# Nanobody designs against a peptidase A2 domain-containing protein

The target was a peptidase A2 domain-containing protein from a Betaproteobacteria bacterium, possibly a single domain of it.

Target sequence: MQSVSTYSPASPASIPRVSARLAPTFTTPRPEGHLVLIGLGSRSDHVFGYVLIDSGADYVVLSEHSGLGAGIALPSKPTTTLSGVGGSVPAALMRGIDLEFQGFHIKADVMFDYSNSVDPLFGRSGILALQDLGMDQKDWHWNR

Starting nanobody (VHH), numbered sequentially along the chain: EVQLVESGGGLVQAGGSLRLSCVASGIIANLDDAAWYRQPPGNERDWVATIWDGNPLYADSVKGRFTVSRDNAKNTLYLQMNSLEPEDTATYYCWDYDNRIWGQGTLVTVSS

Computed backbone of the complex, before any changes:
């Protein structure tokens, strides 16, 4: 299952719908959602467009560059590493970052990639933030 | 006030080796946490390697071929590049995380 694209929700209505960028053919599904990093103060938002939803990743991952542009007070140097199949990159974990995902405003922990080489992705910290928001709305439903 | 100067670039045949150096000068340039990037002709800068808290990290494209290291006594960051390929052709830049400054760059050209 999964990777990407399949899940077992406790209630189908409680999981937000995943983007319908999936090809109508028989290609492998790629669940994606529209992501924005909300700019602080007078800084502009950073619009990523559709990014991969990856429940195998612990965190939302965004570039250091996008964080600086949005006015996030990033540490001058990395505080941790971000590990993946391709290896590890230097990073900083920032908590409670304001994002807009599929039109929902959420606060999520974000791993900022100081190598600026990893594509943005929407990991479990973002998925859980949607679930926390949806607890007031009770249910979310993911597209497949 | 703080300057980074890269050196050691040049023309080399595929399969060869080069060692790049980045020397930090100025009041508080130390390169304790620093990185190598490269910019291939006509392209954007790509991350190559980082030393952070004494730990080396590498981009997949260079793992096993490149080694980043630091000499604290000389405030110098090194990049040992082995088994060079034409795709490694680029201007290589040193980045100081603490001071957020780039070096001038040193050109590496790998011929087939």
């Amino acid at each position: 299952m999964q990777s990407v694209s399949t899940y077992s929700p406790a209630s189908p209505a409680s999981i937000p719908r995943v983007s319908a960028r999936l090809a109508p053919t028989f290609t492998t599904p790629r669940p994606e959602g529209h992501l924005v990093l909300i700019g602080l103060g007078s800084r502009s938002d950073h619009v990523f467009g559709y990014v991969l939803i990856d429940s195998g990743a612990d965190y939302v991952v965004l570039s250091e560059h996008s964080g600086l542009g949005a006015g996030i007070a990033l540490p001058s140097k990395p505080t941790t590493t971000l590990s993946g199949v391709g290896g590890s990159v230097p990073a900083a974990l920032m908590r409670g970052i304001d994002l807009e995902f599929q039109g929902f405003h959420i606060k999520a922990d974000v791993m900022f990639d100081y190598s600026n080489s990893v594509d943005p992705l929407f990991g479990r910290s973002g998925i859980l933030a949607l679930q926390d928001l949806g607890m007031d709305q009770k249910d979310w439903h993911w597209n497949r | 006030e703080v300057q980074l100067v890269e050196s050691g670039g040049g023309l080399v045949q595929a399969g060869g080796s080069l060692r790049l150096s980045c020397v930090a000068s100025g009041i508080i340039a130390n390169l304790d946490d620093a990185a190598w990037y490269r910019q291939p002709p006509g392209n954007e800068r790509d991350w190559v390697a980082t030393i952070w808290d004494g730990n080396p990290l590498y981009a997949d494209s260079v793992k096993g071929r490149f080694t980043v290291s630091r000499d604290n006594a000389k405030n110098t960051l090194y990049l040992q590049m082995n088994s060079l390929e034409p795709e490694d052709t680029a201007t290589y830049y040193c980045w100081d995380y603490d001071n957020r400054i780039w070096g001038q760059g040193t050109l590496v050209t790998v011929s087939s």

All structures and outcomes described here are model predictions, and none was measured in an experiment.

Design 1. The edit was R to Y at position 100, in the binder's CDR3. It was predicted to diminish binding relative to the starting design. R100 had made a hydrogen bond to the backbone of target P75, whereas the tyrosine variant could not be placed on the target with confidence. A rigid, neutral ring may have been a poor substitute for arginine's long, flexible, positively charged side chain. The starting design remained the current lead.

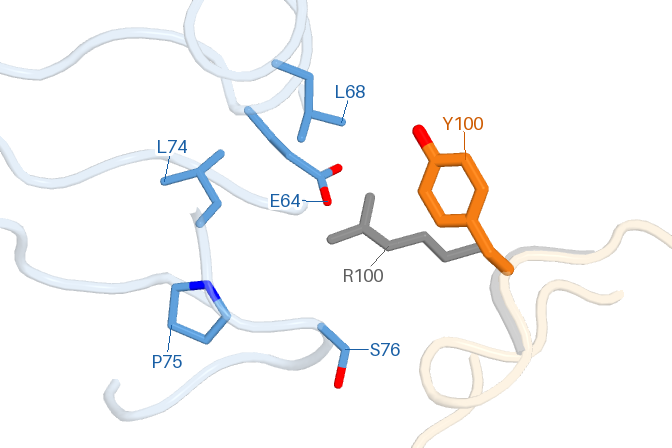
R to Y at binder position 100, overlaid on the earlier pose near target E64, L68, L74, P75 and S76, with the old side chain gray, the new one orange and target residues blue. Only one of the repeated predictions is pictured each time, with dashes for its possible hydrogen bonds; some don't hold up in repeat predictions, and the text doesn't count them.

Design 2. D to N at position 98, also in CDR3, was computed to be favorable. D98 had formed a salt bridge with target K77, while the neutral N98 only brushed S76 and K77. Elsewhere, binder D53 gained a salt bridge to that same lysine. Since binder D33 also paired with K77, the acid at 98 may have been dispensable, and removing it may have allowed a better arrangement of charges around the lysine. This design became the current lead.

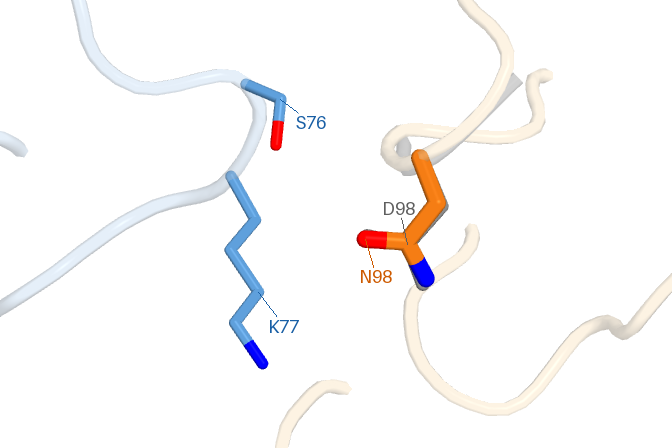
D to N at binder position 98, with target S76 and K77.

Design 3. For Y to L at position 97 in CDR3, the predicted effect was strongly negative. In the starting complex and the current lead, Y97 lay against target K77, P78 and Y114. With leucine there, no reliable binding arrangement emerged. A flat aromatic ring can cover a proline and the aliphatic part of a lysine together, and the shorter, branched leucine probably could not fill the same space. Y97 was retained.

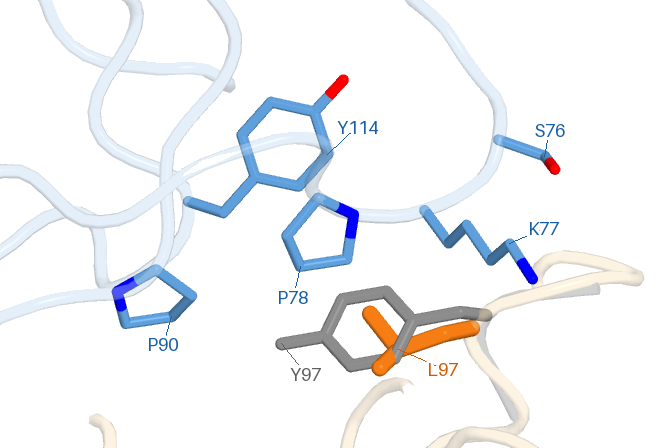
Y to L at binder position 97, overlaid on the earlier pose with target S76, K77, P78, P90 and Y114.

Design 4. T to D at position 50, in CDR2, was expected to hurt considerably. The threonine had rested against target P90, and the aspartate left the position of the binder uncertain. Proline offers a nonpolar ring and no hydrogen-bond donor, so a carboxylate beside it would likely lose contact with water without gaining a partner. The edit was dropped.

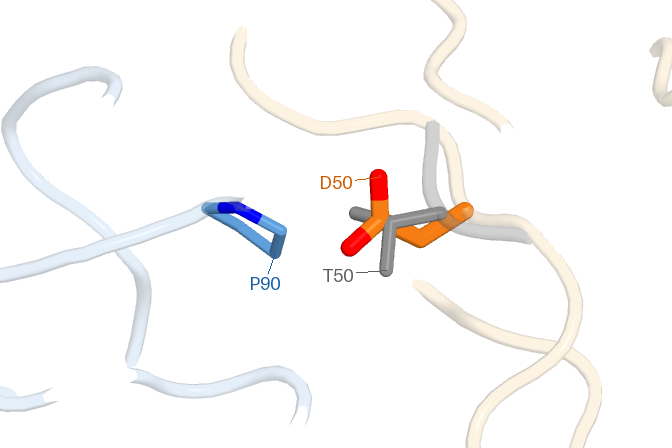
T to D at binder position 50, overlaid on the earlier pose beside target P90.

Design 5. Changing Y to L at position 58, in CDR2, was predicted to boost binding. Both the old tyrosine and the new leucine only grazed target S88, so the contacts did not explain the gain. An indirect effect on the shape of the binder was possible, but nothing established it. The current lead now carried N98 and L58.

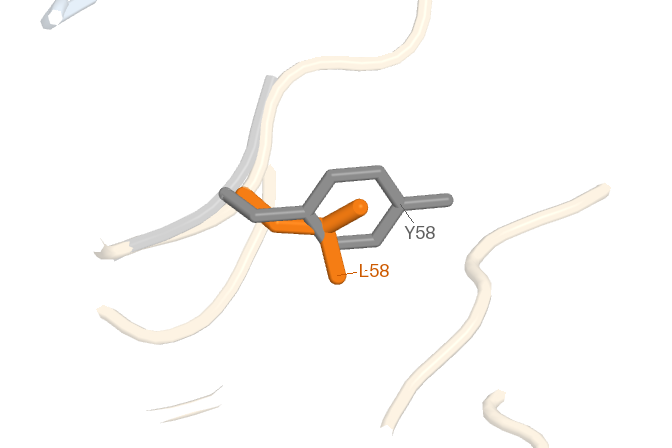
Y to L at binder position 58, with the old binder overlaid on the new pose and no target residue near enough to be drawn.

Design 6. L to D at position 57, in CDR2, was computed to be highly unfavorable. L57 had sat against target S88, V89 and P90, a largely nonpolar stretch of strand. The aspartate variant yielded no dependable complex. As at position 50, the likely problem was a charge placed against a surface with nothing to balance it, together with the loss of hydrophobic contact. The current lead was unchanged.

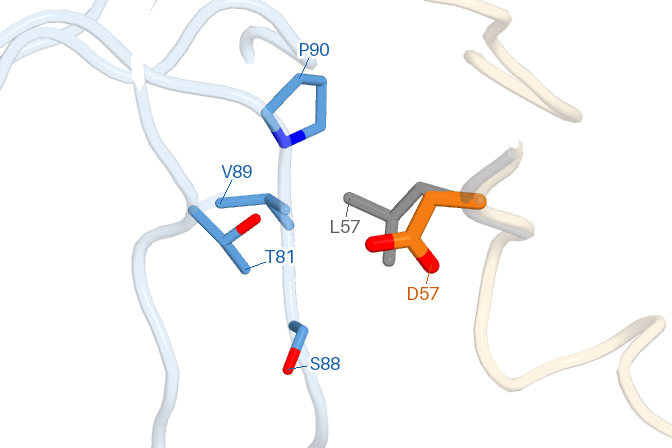
L to D at binder position 57, overlaid on the earlier pose with target T81, S88, V89 and P90.

Design 7. The edit W to Y at position 52, in CDR2, was expected to help. The tryptophan had touched target P78, T80 and P90 and made a hydrogen bond to the P78 backbone. The tyrosine instead lay along P78, T79 and T80, with hydrogen bonds to the backbone of T80 and T81 and to the T81 side chain. Binder L57 also shifted its contacts, gaining T81 and leaving S88 and V89. The smaller ring may have fitted this strand better, though this design alone could not separate shape from hydrogen bonding. Y52 joined N98 and L58 in the current lead.

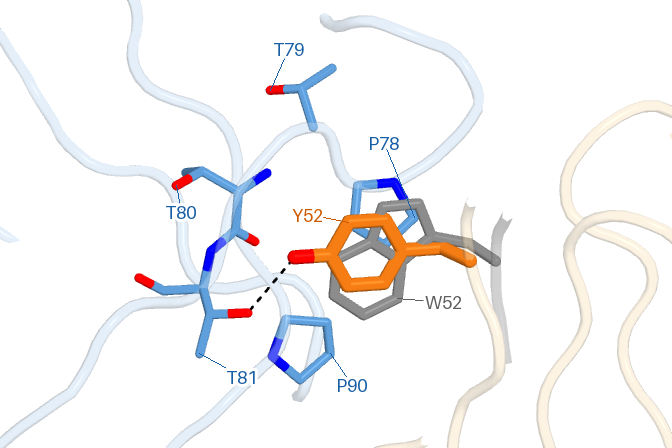
W to Y at binder position 52, with target P78, T79, T80, T81 and P90.

Design 8. The predicted effect of Y to W at position 97 was sharply negative. Y97 had been nestled against target K77 and P78 in the current lead, and the tryptophan variant had no convincing placement. Aromatic character alone was therefore not enough. The larger indole may have crowded the site, or the tyrosine hydroxyl may have mattered in a way the contacts did not show. The tyrosine stayed.

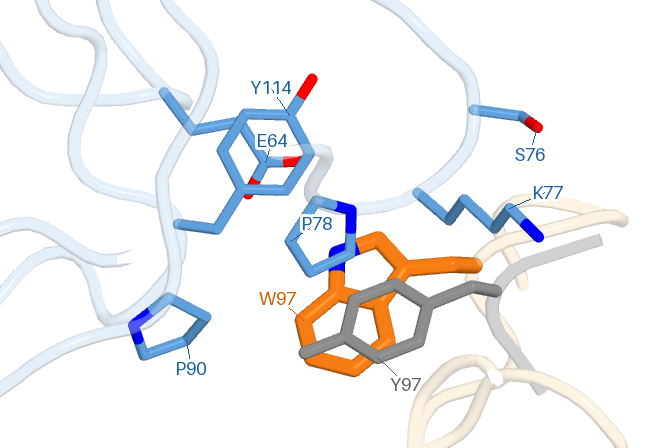
Y to W at binder position 97, with target E64, S76, K77, P78, P90 and Y114.

Design 9. Y to F at position 52 was predicted to leave binding about the same. Phenylalanine kept the contacts with target P78, T79 and T80 but, lacking a hydroxyl, made none of the hydrogen bonds to T80 and T81. Those bonds thus appeared to add little, perhaps because a hydroxyl gives up similar bonds to water when it enters an interface. This suggested that the gain in design 7 came mainly from the fit of the six-membered ring. The current lead kept Y52.

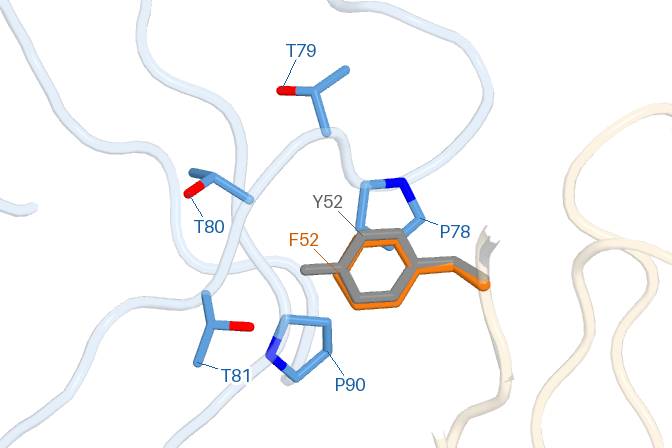
Y to F at binder position 52, with target P78, T79, T80, T81 and P90.

Design 10. R to L at position 100 was predicted to diminish binding greatly. In the current lead, the arginine made only glancing contact with target E64, L68, P75 and S76, yet the leucine variant could not be positioned reliably. Such light contacts did not account for so large a change. The positive charge may have contributed at a distance, for instance toward E64, or the arginine may have supported the conformation of CDR3. The edit was not carried forward.

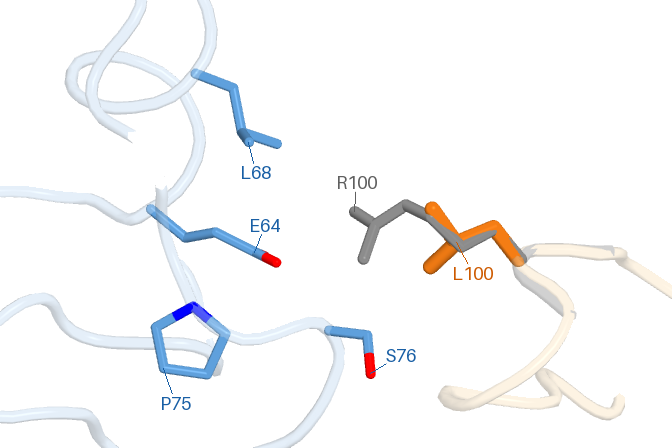
R to L at binder position 100, overlaid on the earlier pose with target E64, L68, P75 and S76.

Design 11. With L to Q at position 57, the edit was computed to be very unfavorable. The leucine had been in contact with target T81 and P90, and glutamine left the complex poorly defined. Because glutamine is neutral, charge could not be the whole explanation for what aspartate had done here. Both results were consistent with a site that preferred a nonpolar side chain. The current lead stood.

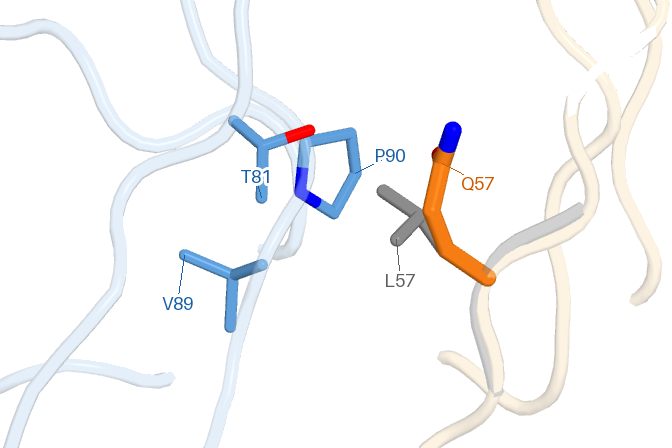
L to Q at binder position 57, overlaid on the earlier pose with target T81, V89 and P90.

Design 12. For L to V at position 57, the predicted effect was positive. Where leucine had touched target T81 and P90, valine touched T81, S88 and V89. Elsewhere, binder N98 gained a hydrogen bond to target S76, and binder D60 lost one to the backbone of target G87. Valine preserved the nonpolar character that aspartate and glutamine lacked, and its compact shape may have let the binder settle more comfortably against both strands. V57 was carried into the current lead alongside Y52, L58 and N98.

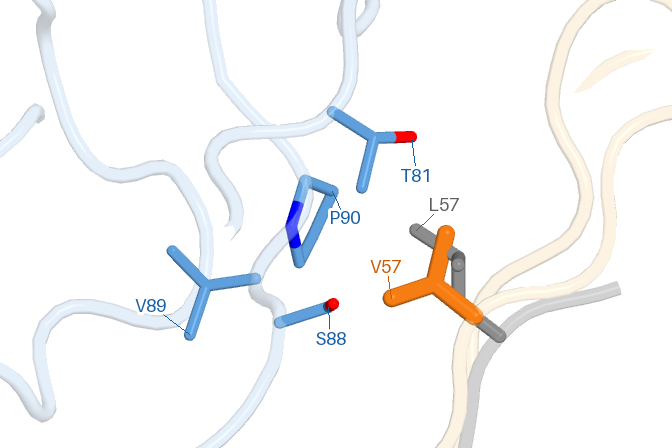
L to V at binder position 57, with target T81, S88, V89 and P90.

Design 13. R to Y at position 100, the edit from design 1, was made on the current lead and was expected to hurt substantially. By this point R100 only skimmed target L68, but the tyrosine variant again lacked a trustworthy binding arrangement. The direct contacts did not explain this. Every replacement tried here had removed a positive charge and introduced a more hydrophobic side chain, and either change could have been responsible. R100 was kept.

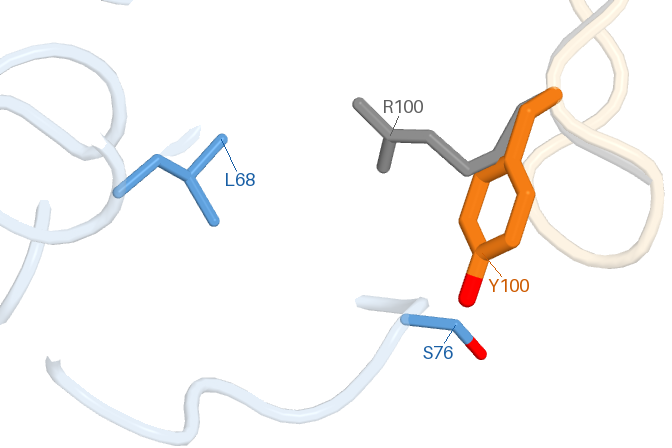
R to Y at binder position 100, overlaid on the earlier pose with target L68 and S76.

Design 14. Y to M at position 97 was predicted to diminish binding severely. The tyrosine had been seated against target K77, P78 and Y114, and with methionine the model did not settle on a credible complex. A flexible, hydrophobic chain apparently could not stand in for the ring. Together with the leucine and tryptophan results, this pointed to a site suited to tyrosine's particular size and shape. The edit was set aside.

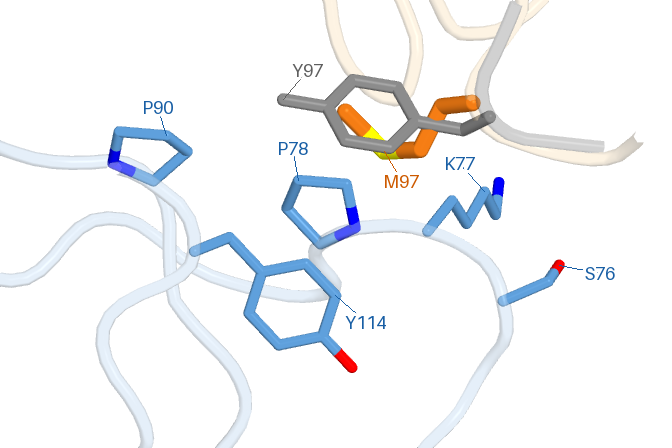
Y to M at binder position 97, overlaid on the earlier pose with target S76, K77, P78, P90 and Y114.

Design 15. Y to L at position 52 was computed to be strongly unfavorable. Tyrosine had run along target P78, T79 and T80 and hydrogen-bonded to T80 and T81, while leucine retained only the contact with P78. Binder D53 also lost its salt bridge to K77, and binder V57 lost contact with T81 and V89. Since phenylalanine had been tolerated without the hydrogen bonds, the missing ring was the likelier cause, and it may have helped hold the rest of CDR2 against the target. The current lead did not change.

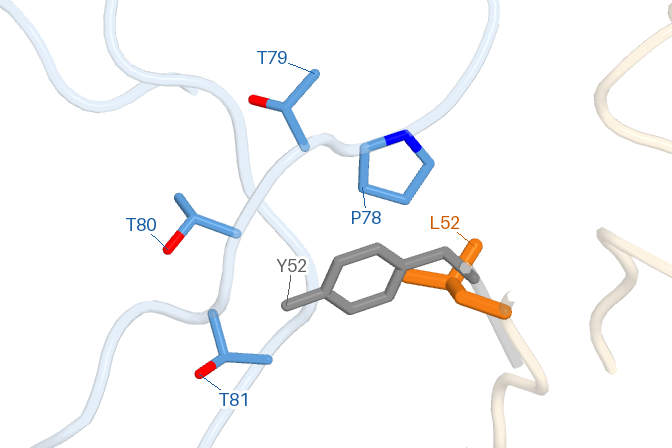
Y to L at binder position 52, with target P78, T79, T80 and T81.

The best design overall was design 12, which combined W to Y at position 52, L to V at position 57, Y to L at position 58 and D to N at position 98. It was predicted to bind far better than the starting nanobody, and its interface was modelled with confidence.

Final sequence: EVQLVESGGGLVQAGGSLRLSCVASGIIANLDDAAWYRQPPGNERDWVATIYDGNPVLADSVKGRFTVSRDNAKNTLYLQMNSLEPEDTATYYCWDYNNRIWGQGTLVTVSS

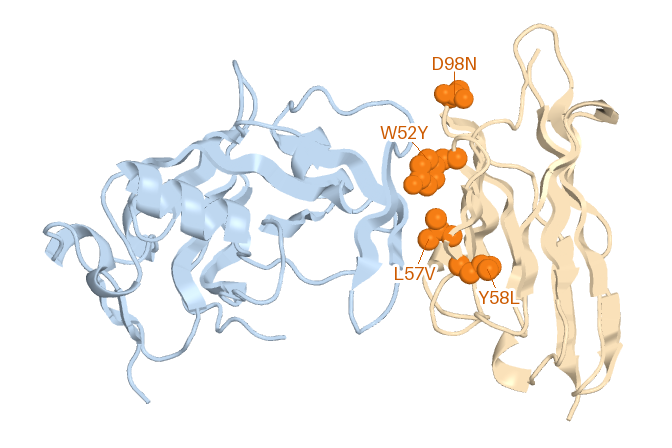
The whole final complex, with the target pale blue, the binder pale orange and the side chains that differ from the start shown as orange spheres.

On this target, the predictions favored a binder that covered S76 to T81, the S88 to P90 strand, and Y114 and S115. Aromatic rings carried much of that interface. Binder position 52 did best with tyrosine or phenylalanine along target P78 to T80, and position 97 with tyrosine against K77, P78 and Y114. Position 57 favored a compact nonpolar side chain, with valine ahead of leucine, and T50 was preferred to aspartate beside target P90. The framework residue W47 covered target V89, P90 and S115, although it was never varied.

Around target K77, the favored arrangement was salt bridges from binder D33 and D53, with a neutral asparagine at 98 hydrogen-bonding to target S76. Arginine at 100 and leucine at 58 were also preferred, for reasons their contacts did not reveal. The predictions argued against an acid at 50, a charged or polar side chain at 57, leucine at 52, leucine, methionine or tryptophan at 97, and tyrosine or leucine at 100.